# Side-chain swaps in a minibinder for a Nocardia histidine kinase

The target is a histidine kinase from an unclassified Nocardia, and the sequence used here may cover just one domain. The site takes in an exposed strand edge, a helix beside it, and a sheet face bordered by loops.

Target sequence: MGQLLIEANDDLRAPLTEIGDLVDRYRQGAESDGDLVIDRIGQESVRMRRMLDELLTLTRMDVLYPFEWQPVDMGAVADEVLRDVHVPESHNRLAALTIEGSDSCEVVGDRIRLRLALSNLIGCAISAAESGAAVCVRLIAGERVIRIEATTNGQATTAGRATSGLGLAVVQSIVAAHAGAVWVDHEPGRSGTFTVELPRALTPCGSGTPGGIRP

Starting binder, 66 residues: GEEEAIEVAEELIENEREHPGRFPNLSRFADQGYASIEAEPRDENIYTVTIRDRDGREERMRVRVN

Co-folded model of the target and the binder:
């Protein structure tokens, strides 16, 4: 929570500074195109509103929904998110959900928060994607970790990270609370991949699992 | 529809061919080709896409199209 508030403060300063600079340039005659100034102020205002909405969502969640540890099937969570996620009318296609490995993708954690994290991760990938690009989500069950990768087959840009606002910070906050990590790859062949790693739920020693967990 | 979901799978395979390692679950199809790609409706705008190689091995994915 504290780191998220610090990041939110820093992230909100940039659009406020940009708005102030635009207004100052217009008033001083350094910028004469009033329609341009209004349009850019509008863009920064939308960005700020999005950030505040994301922060408010997390704050309300902490108040309304106590943190509950339970086995969570991340495959089932991903299916729900695939069904519910908003994809802009531009030609982005949310392409694929694949599970690699021999076992289920289970995590011990808070299902509601993990779902929100995955929604935001996919949202970041969609925002980074070029128009018409597919977004692919892979769930990979490793020996000790579950890896979730959101990748686009188009050319991802750093502009997508700049426009994601608090979305990735939301993911970081939730994932860190689950002893995981989140990052973005900018290397050739992996450009525009948003990755989350979470500790995998293992069959606990001494646990008599009687045929699965029912949500 | 179904044809659009198949096109997505084809695009992912081609992308893996051009940029190996981006979609490792599809690398076999990018290297050796495939015998078929089929799509079945699963939910509104969501399809189960099955890619089969010539040996009959399959990869499945769920694809949502707009």
């Amino acid at each position: 929570m504290g780191q998220l508030l610090i990041e939110a403060n820093d992230d909100l300063r940039a659009p406020l500074t940009e708005i102030g600079d635009l207004v100052d340039r217009y008033r001083q005659g350094a910028e004469s195109d009033g329609d341009l100034v209004i349009d850019r102020i509008g863009q920064e205002s939308v960005r700020m509103r999005r950030m505040l909405d994301e922060l408010l969502t997390l704050t309300r969640m902490d108040v309304l929904y106590p943190f509950e540890w339970q086995p969570v099937d991340m495959g089932a969570v991903a299916d729900e998110v695939l069904r519910d996620v908003h994809v802009p009318e531009s030609h982005n296609r949310l392409a694929a959900l694949t599970i690699e490995g021999s076992d289920s993708c289970e995590v011990v954690g808070d299902r509601i928060r993990l779902r929100l994290a995955l929604s935001n991760l996919i949202g970041c990938a969609i925002s980074a994607a070029e128009s018409g690009a597919a977004v692919c989500v892979r769930l990979i069950a490793g020996e000790r970790v579950i890896r979730i990768e959101a990748t686009t087959n188009g050319q991802a840009t750093t502009a997508g990270r700049a426009t994601s606002g608090l979305g990735l910070a939301v993911v970081q906050s939730i994932v860190a609370a689950h002893a995981g990590a989140v990052w973005v790859d900018h290397e050739p062949g992996r450009s525009g991949t948003f990755t989350v790693e979470l500790p995998r739920a293992l069959t606990p020693c001494g646990s008599g699992t009687p045929g699965g967990i029912r949500p | 529809g179904e044809e659009e979901a198949i096109e997505v799978a084809e695009e992912l395979i081609e992308n893996e061919r051009e940029h190996p390692g981006r979609f490792p679950n599809l690398s076999r199809f990018a290297d050796q080709g495939y015998a078929s790609i089929e799509a079945e409706p699963r939910d509104e705008n969501i399809y189960t896409v099955t890619i089969r190689d010539r040996d009959g091995r399959e990869e499945r994915m769920r694809v949502r199209v707009n």

The binder's third strand pairs with the target strand around L97, next to the helix carrying D79, L82 and R83. Its first helix and the following loop lie near the target's C136, T151 and N153.

All structures and binding effects here are model predictions, not experimental findings. Each trial makes one swap in the parent, the best design so far. Swapped residues belong to the binder, and the partners they touch belong to the target.

## Trial 1: R to L at position 62

R62, on the third strand, forms a salt bridge with D79 and pairs its backbone with L97. Leucine here is predicted to weaken binding. The model can no longer place the binder reliably, perhaps because the charge pair helps to locate the strand.

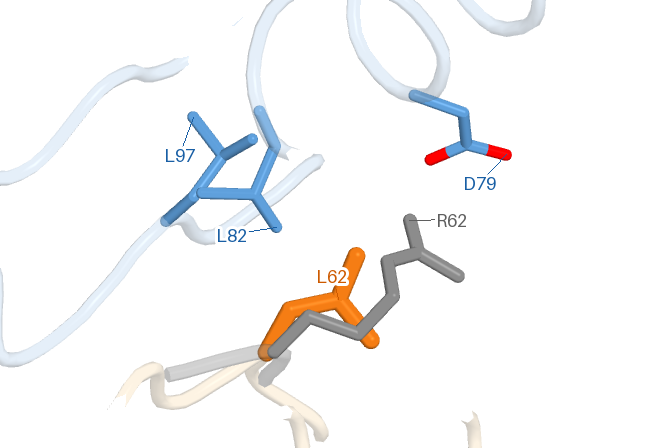
R to L at position 62 near D79, L82 and L97, with the old side chain gray, the new one orange and target residues blue. Dashes in these pictures mark polar contacts in a single prediction; the discussion ignores those that don't recur across predictions.

## Trial 2: N to L at position 66

N66, the binder's last residue, hydrogen-bonds to the backbone of N92. The swap is predicted to strengthen binding, and this design becomes the parent.

L66 nestles against V87, L94, A95 and A96 and makes a backbone hydrogen bond with A95. This greasy patch probably suits leucine better than a polar amide, enough to outweigh losses that include the salt bridge from the binder's E11 to the target's R93.

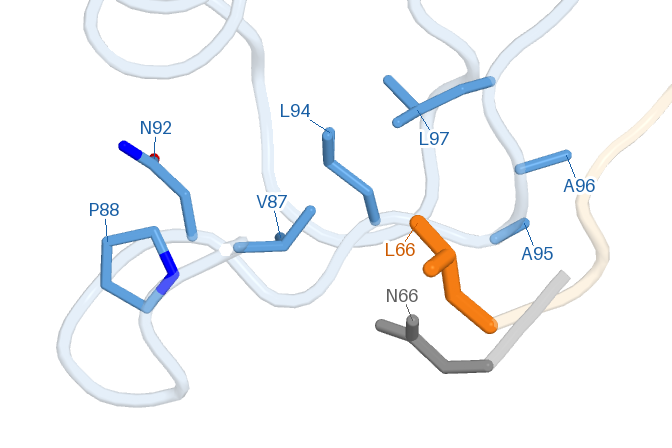
N to L at position 66, with V87, N92, L94, A95 and A96.

## Trial 3: E to K at position 11

E11, in the first helix, now has no stable partner. Lysine is predicted to strengthen binding and is carried forward. K11 only grazes N153, while the binder's R22 gains contact with T151. These small changes do not clearly explain the gain.

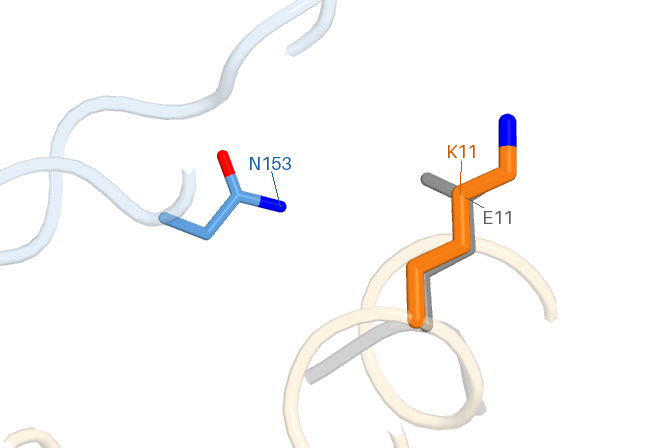
E to K at position 11, beside N153.

## Trial 4: R to I at position 64

In this parent, R64 lies against L82, hydrogen-bonds to the backbones of L82 and V85, and pairs its own backbone with L97. Predicted binding weakens sharply with isoleucine, and no dependable binding position emerges. A likely cause is that isoleucine cannot donate arginine's side-chain hydrogen bonds.

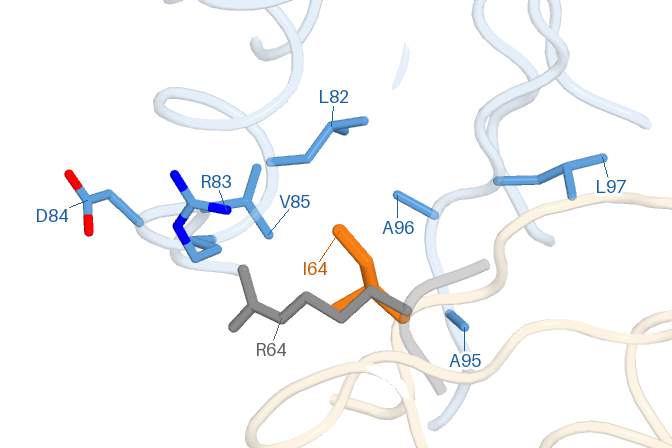
R to I at position 64, near L82, V85 and L97.

## Trial 5: V to W at position 65

V65 only brushes A95. Tryptophan is predicted to weaken binding greatly. W65 does rest on A95, but the binder's distant R22 trades its contacts with T151 and T152 for bonds to the backbones of N153 and G154. The bulky ring may nudge the whole binder out of position.

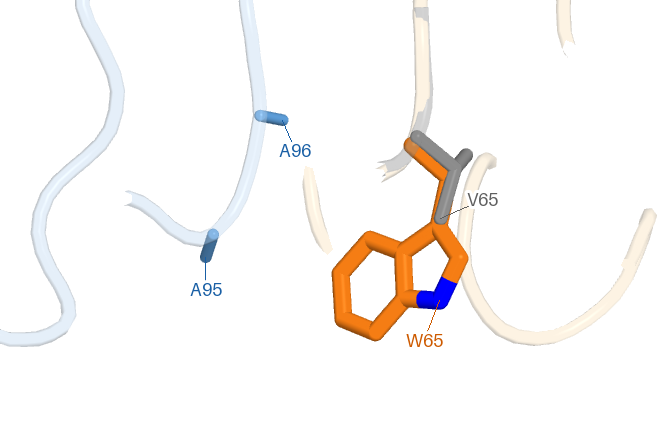
V to W at position 65, beside A95 and A96.

## Trial 6: N to Y at position 25

N25, in the second helix, hydrogen-bonds to E100. With tyrosine, binding is predicted to strengthen, giving a new parent. Y25 lies against both E100 and R138, while the binder's P24 loses touch with R138. The broad ring plausibly covers these long side chains better than asparagine can.

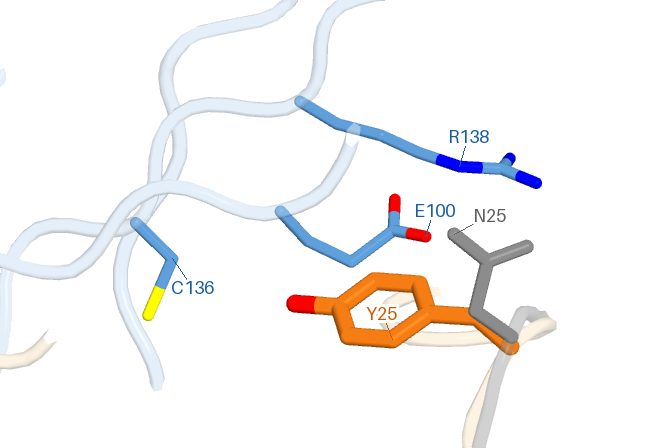
N to Y at position 25, with E100, C136 and R138.

## Trial 7: L to D at position 12

L12, in the first helix, sits against C136 and N153. The model predicts much weaker binding with aspartate. D12 only skims T98 and N153, and the binder's N15 loses its bond to the N153 backbone. A short, charged side chain is probably a poor cover for the nonpolar surface at C136.

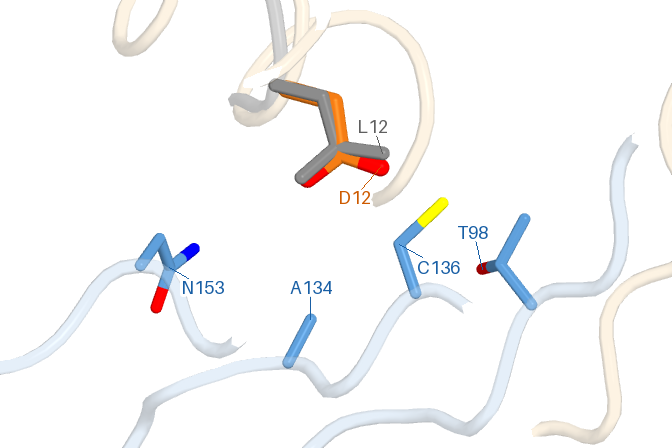
L to D at position 12, near T98, C136 and N153.

## Trial 8: G to W at position 21

G21 lies in a loop, in faint contact with G189 and R190. This swap is predicted to weaken binding. W21 finds no lasting partner, so contacts explain little, though the loop may need glycine's flexibility.

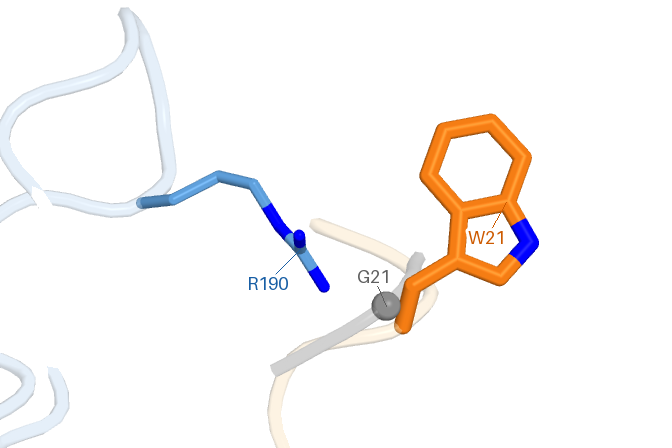
G to W at position 21, near R190.

## Trial 9: R to K at position 62

R62 still forms its salt bridge with D79, but in this parent it touches I99 and pairs with that residue's backbone. Lysine leaves predicted binding about the same, so the parent stays. K62 keeps the salt bridge and backbone pairing, suggesting that either positive side chain will serve. The binder's R42 loses its own bridge to D79 at no evident cost.

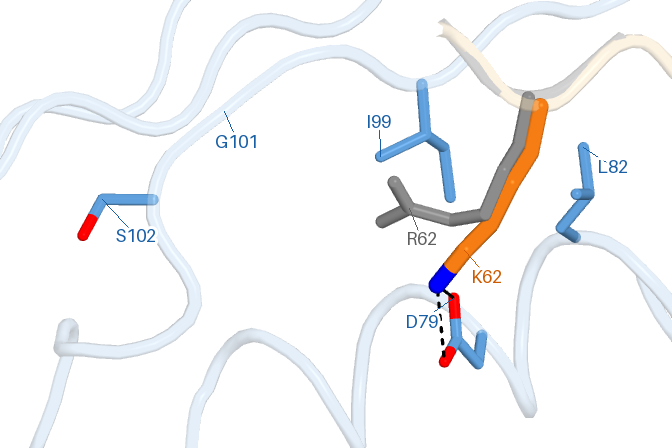
R to K at position 62, with D79, L82 and I99.

## Trial 10: R to Y at position 22

The loop residue R22 hydrogen-bonds to T151, T193 and the S191 backbone, and leans on T151 and R190. Tyrosine is expected to weaken binding. Y22 keeps the S191 bond and meets G154, G189 and R190, but leaves both threonines. A rigid ring may be unable to follow arginine's path along T151.

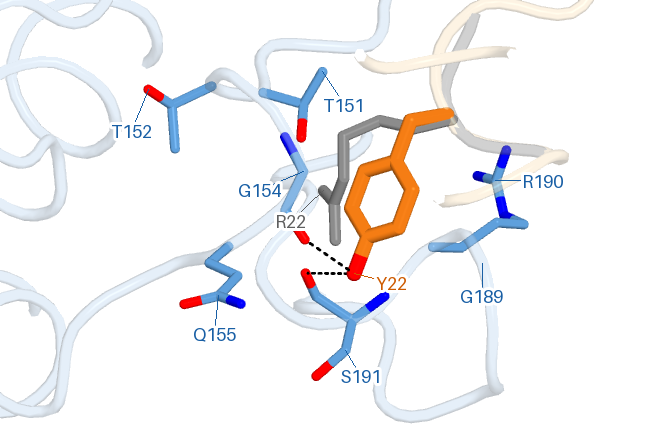
R to Y at position 22, among T151, G154, G189, R190 and S191.

## Trial 11: L to Y at position 66

L66 covers the patch formed by V87, L94, A95 and A96. Predicted binding is essentially unchanged with tyrosine, and leucine stays. Y66 covers the same residues and adds a hydrogen bond to the V85 backbone. Nonpolar coverage seems to matter more than the extra bond.

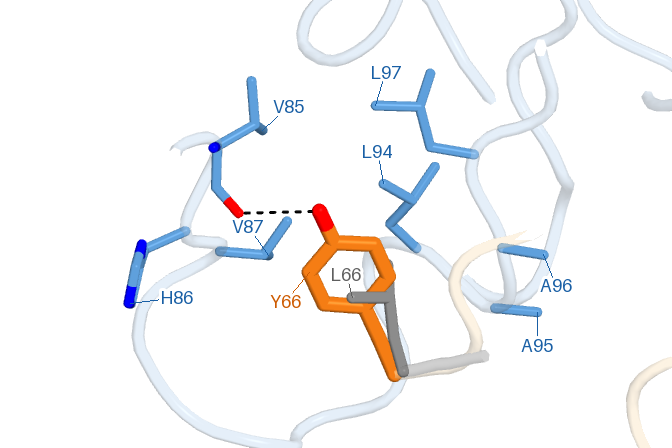
L to Y at position 66, with V85, V87, L94, A95 and A96.

## Trial 12: P to H at position 20

P20 is a loop residue with no consistent target contact. Histidine makes no appreciable difference to predicted binding and is not kept. H20 also stays clear of the target, which probably explains the tolerance.

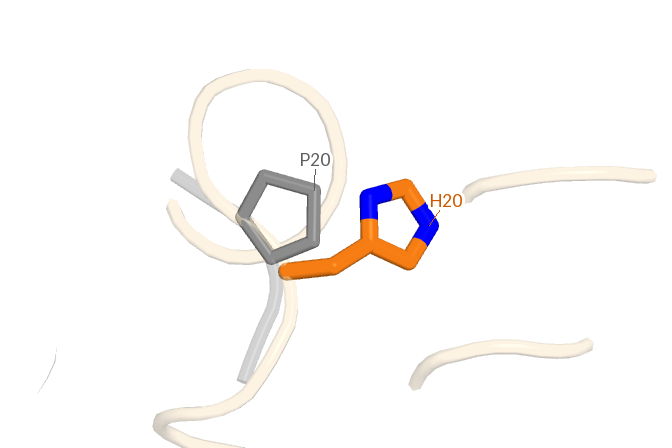
P to H at position 20, with no target residue close enough to draw.

## Trial 13: R to V at position 42

R42, on the first strand, forms a salt bridge with D79. Binding is predicted to hold steady with valine, and the parent is retained. V42 has no regular partner, so this bridge looks dispensable, presumably because the binder's R62 still pairs with D79.

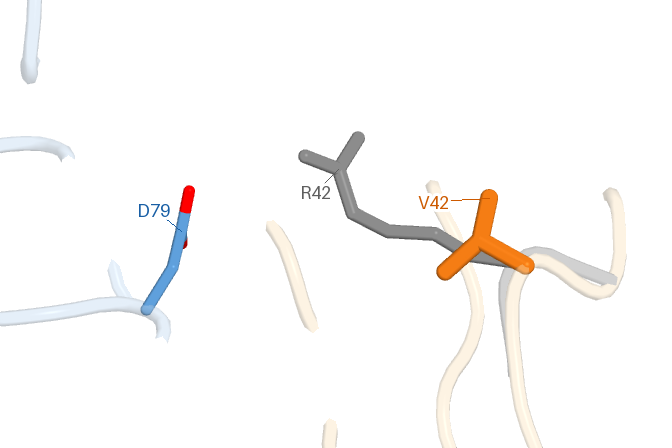
R to V at position 42, near D79.

## Trial 14: R to L at position 64

R64 here hydrogen-bonds to the backbones of L82, R83 and V85 and rests against L82 and L97. Leucine is predicted to weaken binding. L64 preserves the strand pairing and touches L82, V85 and L97, but the side-chain hydrogen bonds are gone. Together with isoleucine, this suggests that nonpolar contact cannot replace a donor for the carbonyls at the end of the target's helix.

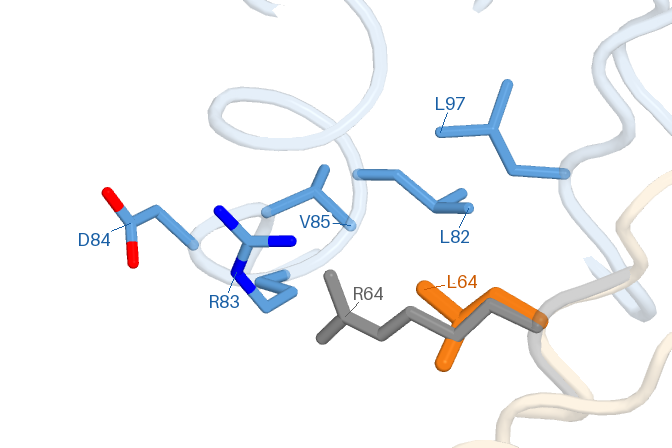
R to L at position 64, with L82, R83, V85 and L97.

## Trial 15: I to D at position 46

I46, on the second strand, presses against L82 and R83. Aspartate is predicted to weaken binding severely. D46 holds neither residue, despite R83's opposite charge, and the binder's R22 slips off T151 and R190. This spot appears to need hydrophobic bulk.

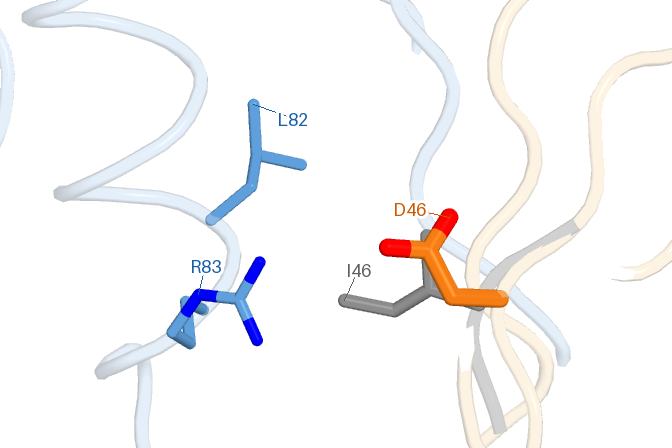
I to D at position 46, beside L82 and R83.

## Trial 16: R to K at position 22

R22 lies along T151 and R190, bonding to T151, T193 and the S191 backbone. With lysine, predicted binding hardly moves, so arginine remains. K22 still lies along T151 and R190 and bonds to the backbones of T152 and S191. A long, flexible, positive side chain seems more important than the exact bonds.

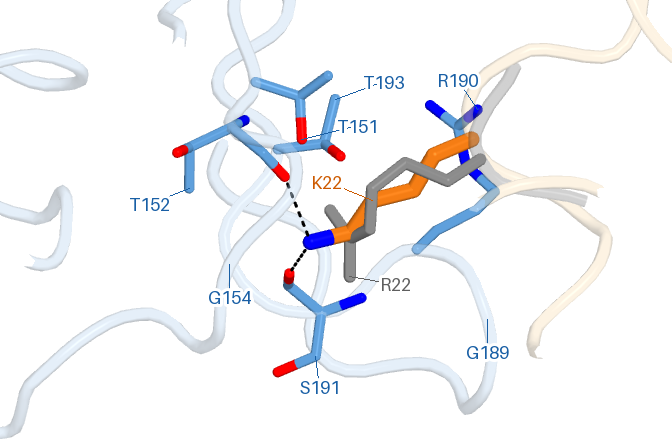
R to K at position 22, among T151, T152, R190, S191 and T193.

## Trial 17: R to L at position 62

The swap from trial 1 returns in the current parent, where R62 engages D79 and I99. It is predicted to weaken binding by a wide margin. L62 keeps the backbone pairing and touches L82, but cannot form the salt bridge. Since lysine is tolerated, the missing positive charge is the likely cause.

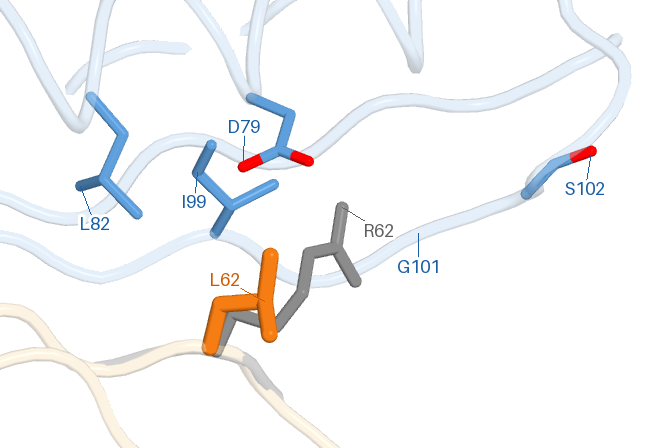
R to L at position 62, with D79, L82 and I99.

## Trial 18: Y to E at position 25

Y25 rests across E100 and R138. Weaker binding is predicted with glutamate. E25 gains a salt bridge with R138 but sits close to the negatively charged E100. Repulsion and the loss of the ring probably outweigh the new pair.

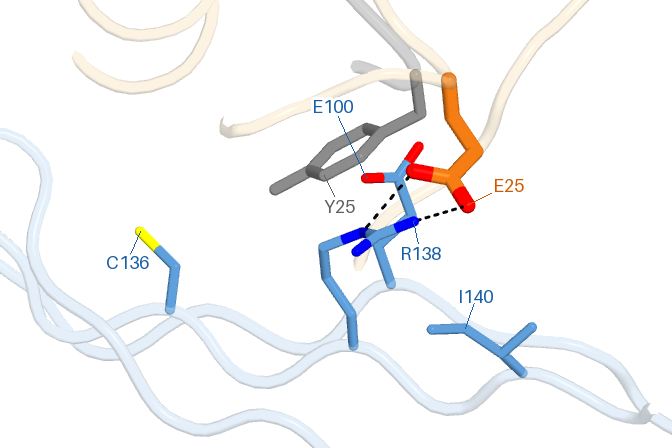
Y to E at position 25, with E100 and R138.

## The resulting design

The best design is the one from trial 6, carrying N to L at position 66, E to K at position 11 and N to Y at position 25. It is predicted to bind far more strongly than the start, with a confidently modelled interface.

Final binder: GEEEAIEVAEKLIENEREHPGRFPYLSRFADQGYASIEAEPRDENIYTVTIRDRDGREERMRVRVL

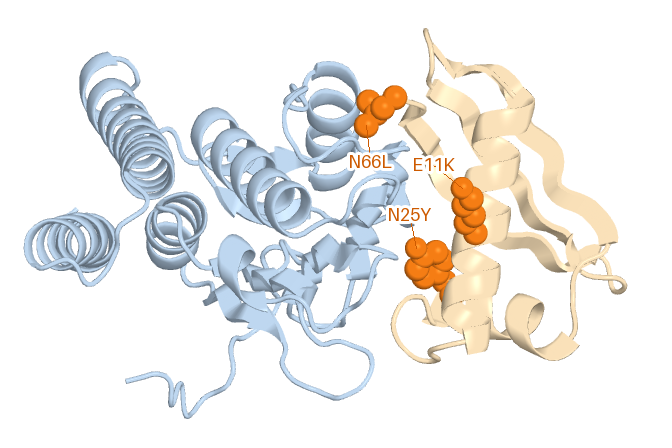
The final complex, with the target pale blue, the binder pale orange and the changed side chains as orange spheres.

## What this target wants

The predictions favor a binder strand that pairs with the target's A95, L97 and I99. Along it, they favor arginine or lysine at position 62 for the target's D79, arginine at 64 for the backbone of L82, R83 and V85, and leucine or tyrosine at 66 for the patch around V87 and L94.

Elsewhere, they favor hydrophobic side chains at binder positions 12 and 46, facing the target's C136 and L82 respectively. Arginine or lysine suits 22, along the target's T151, and tyrosine suits 25, over its E100 and R138. Lysine is preferred to glutamate at 11 for unclear reasons, while 20 and 42 tolerate the swaps tried.

The models disfavor acidic residues at binder positions 12, 25 and 46, purely hydrocarbon side chains at 62 and 64, tyrosine at 22, and tryptophan at 21 or 65.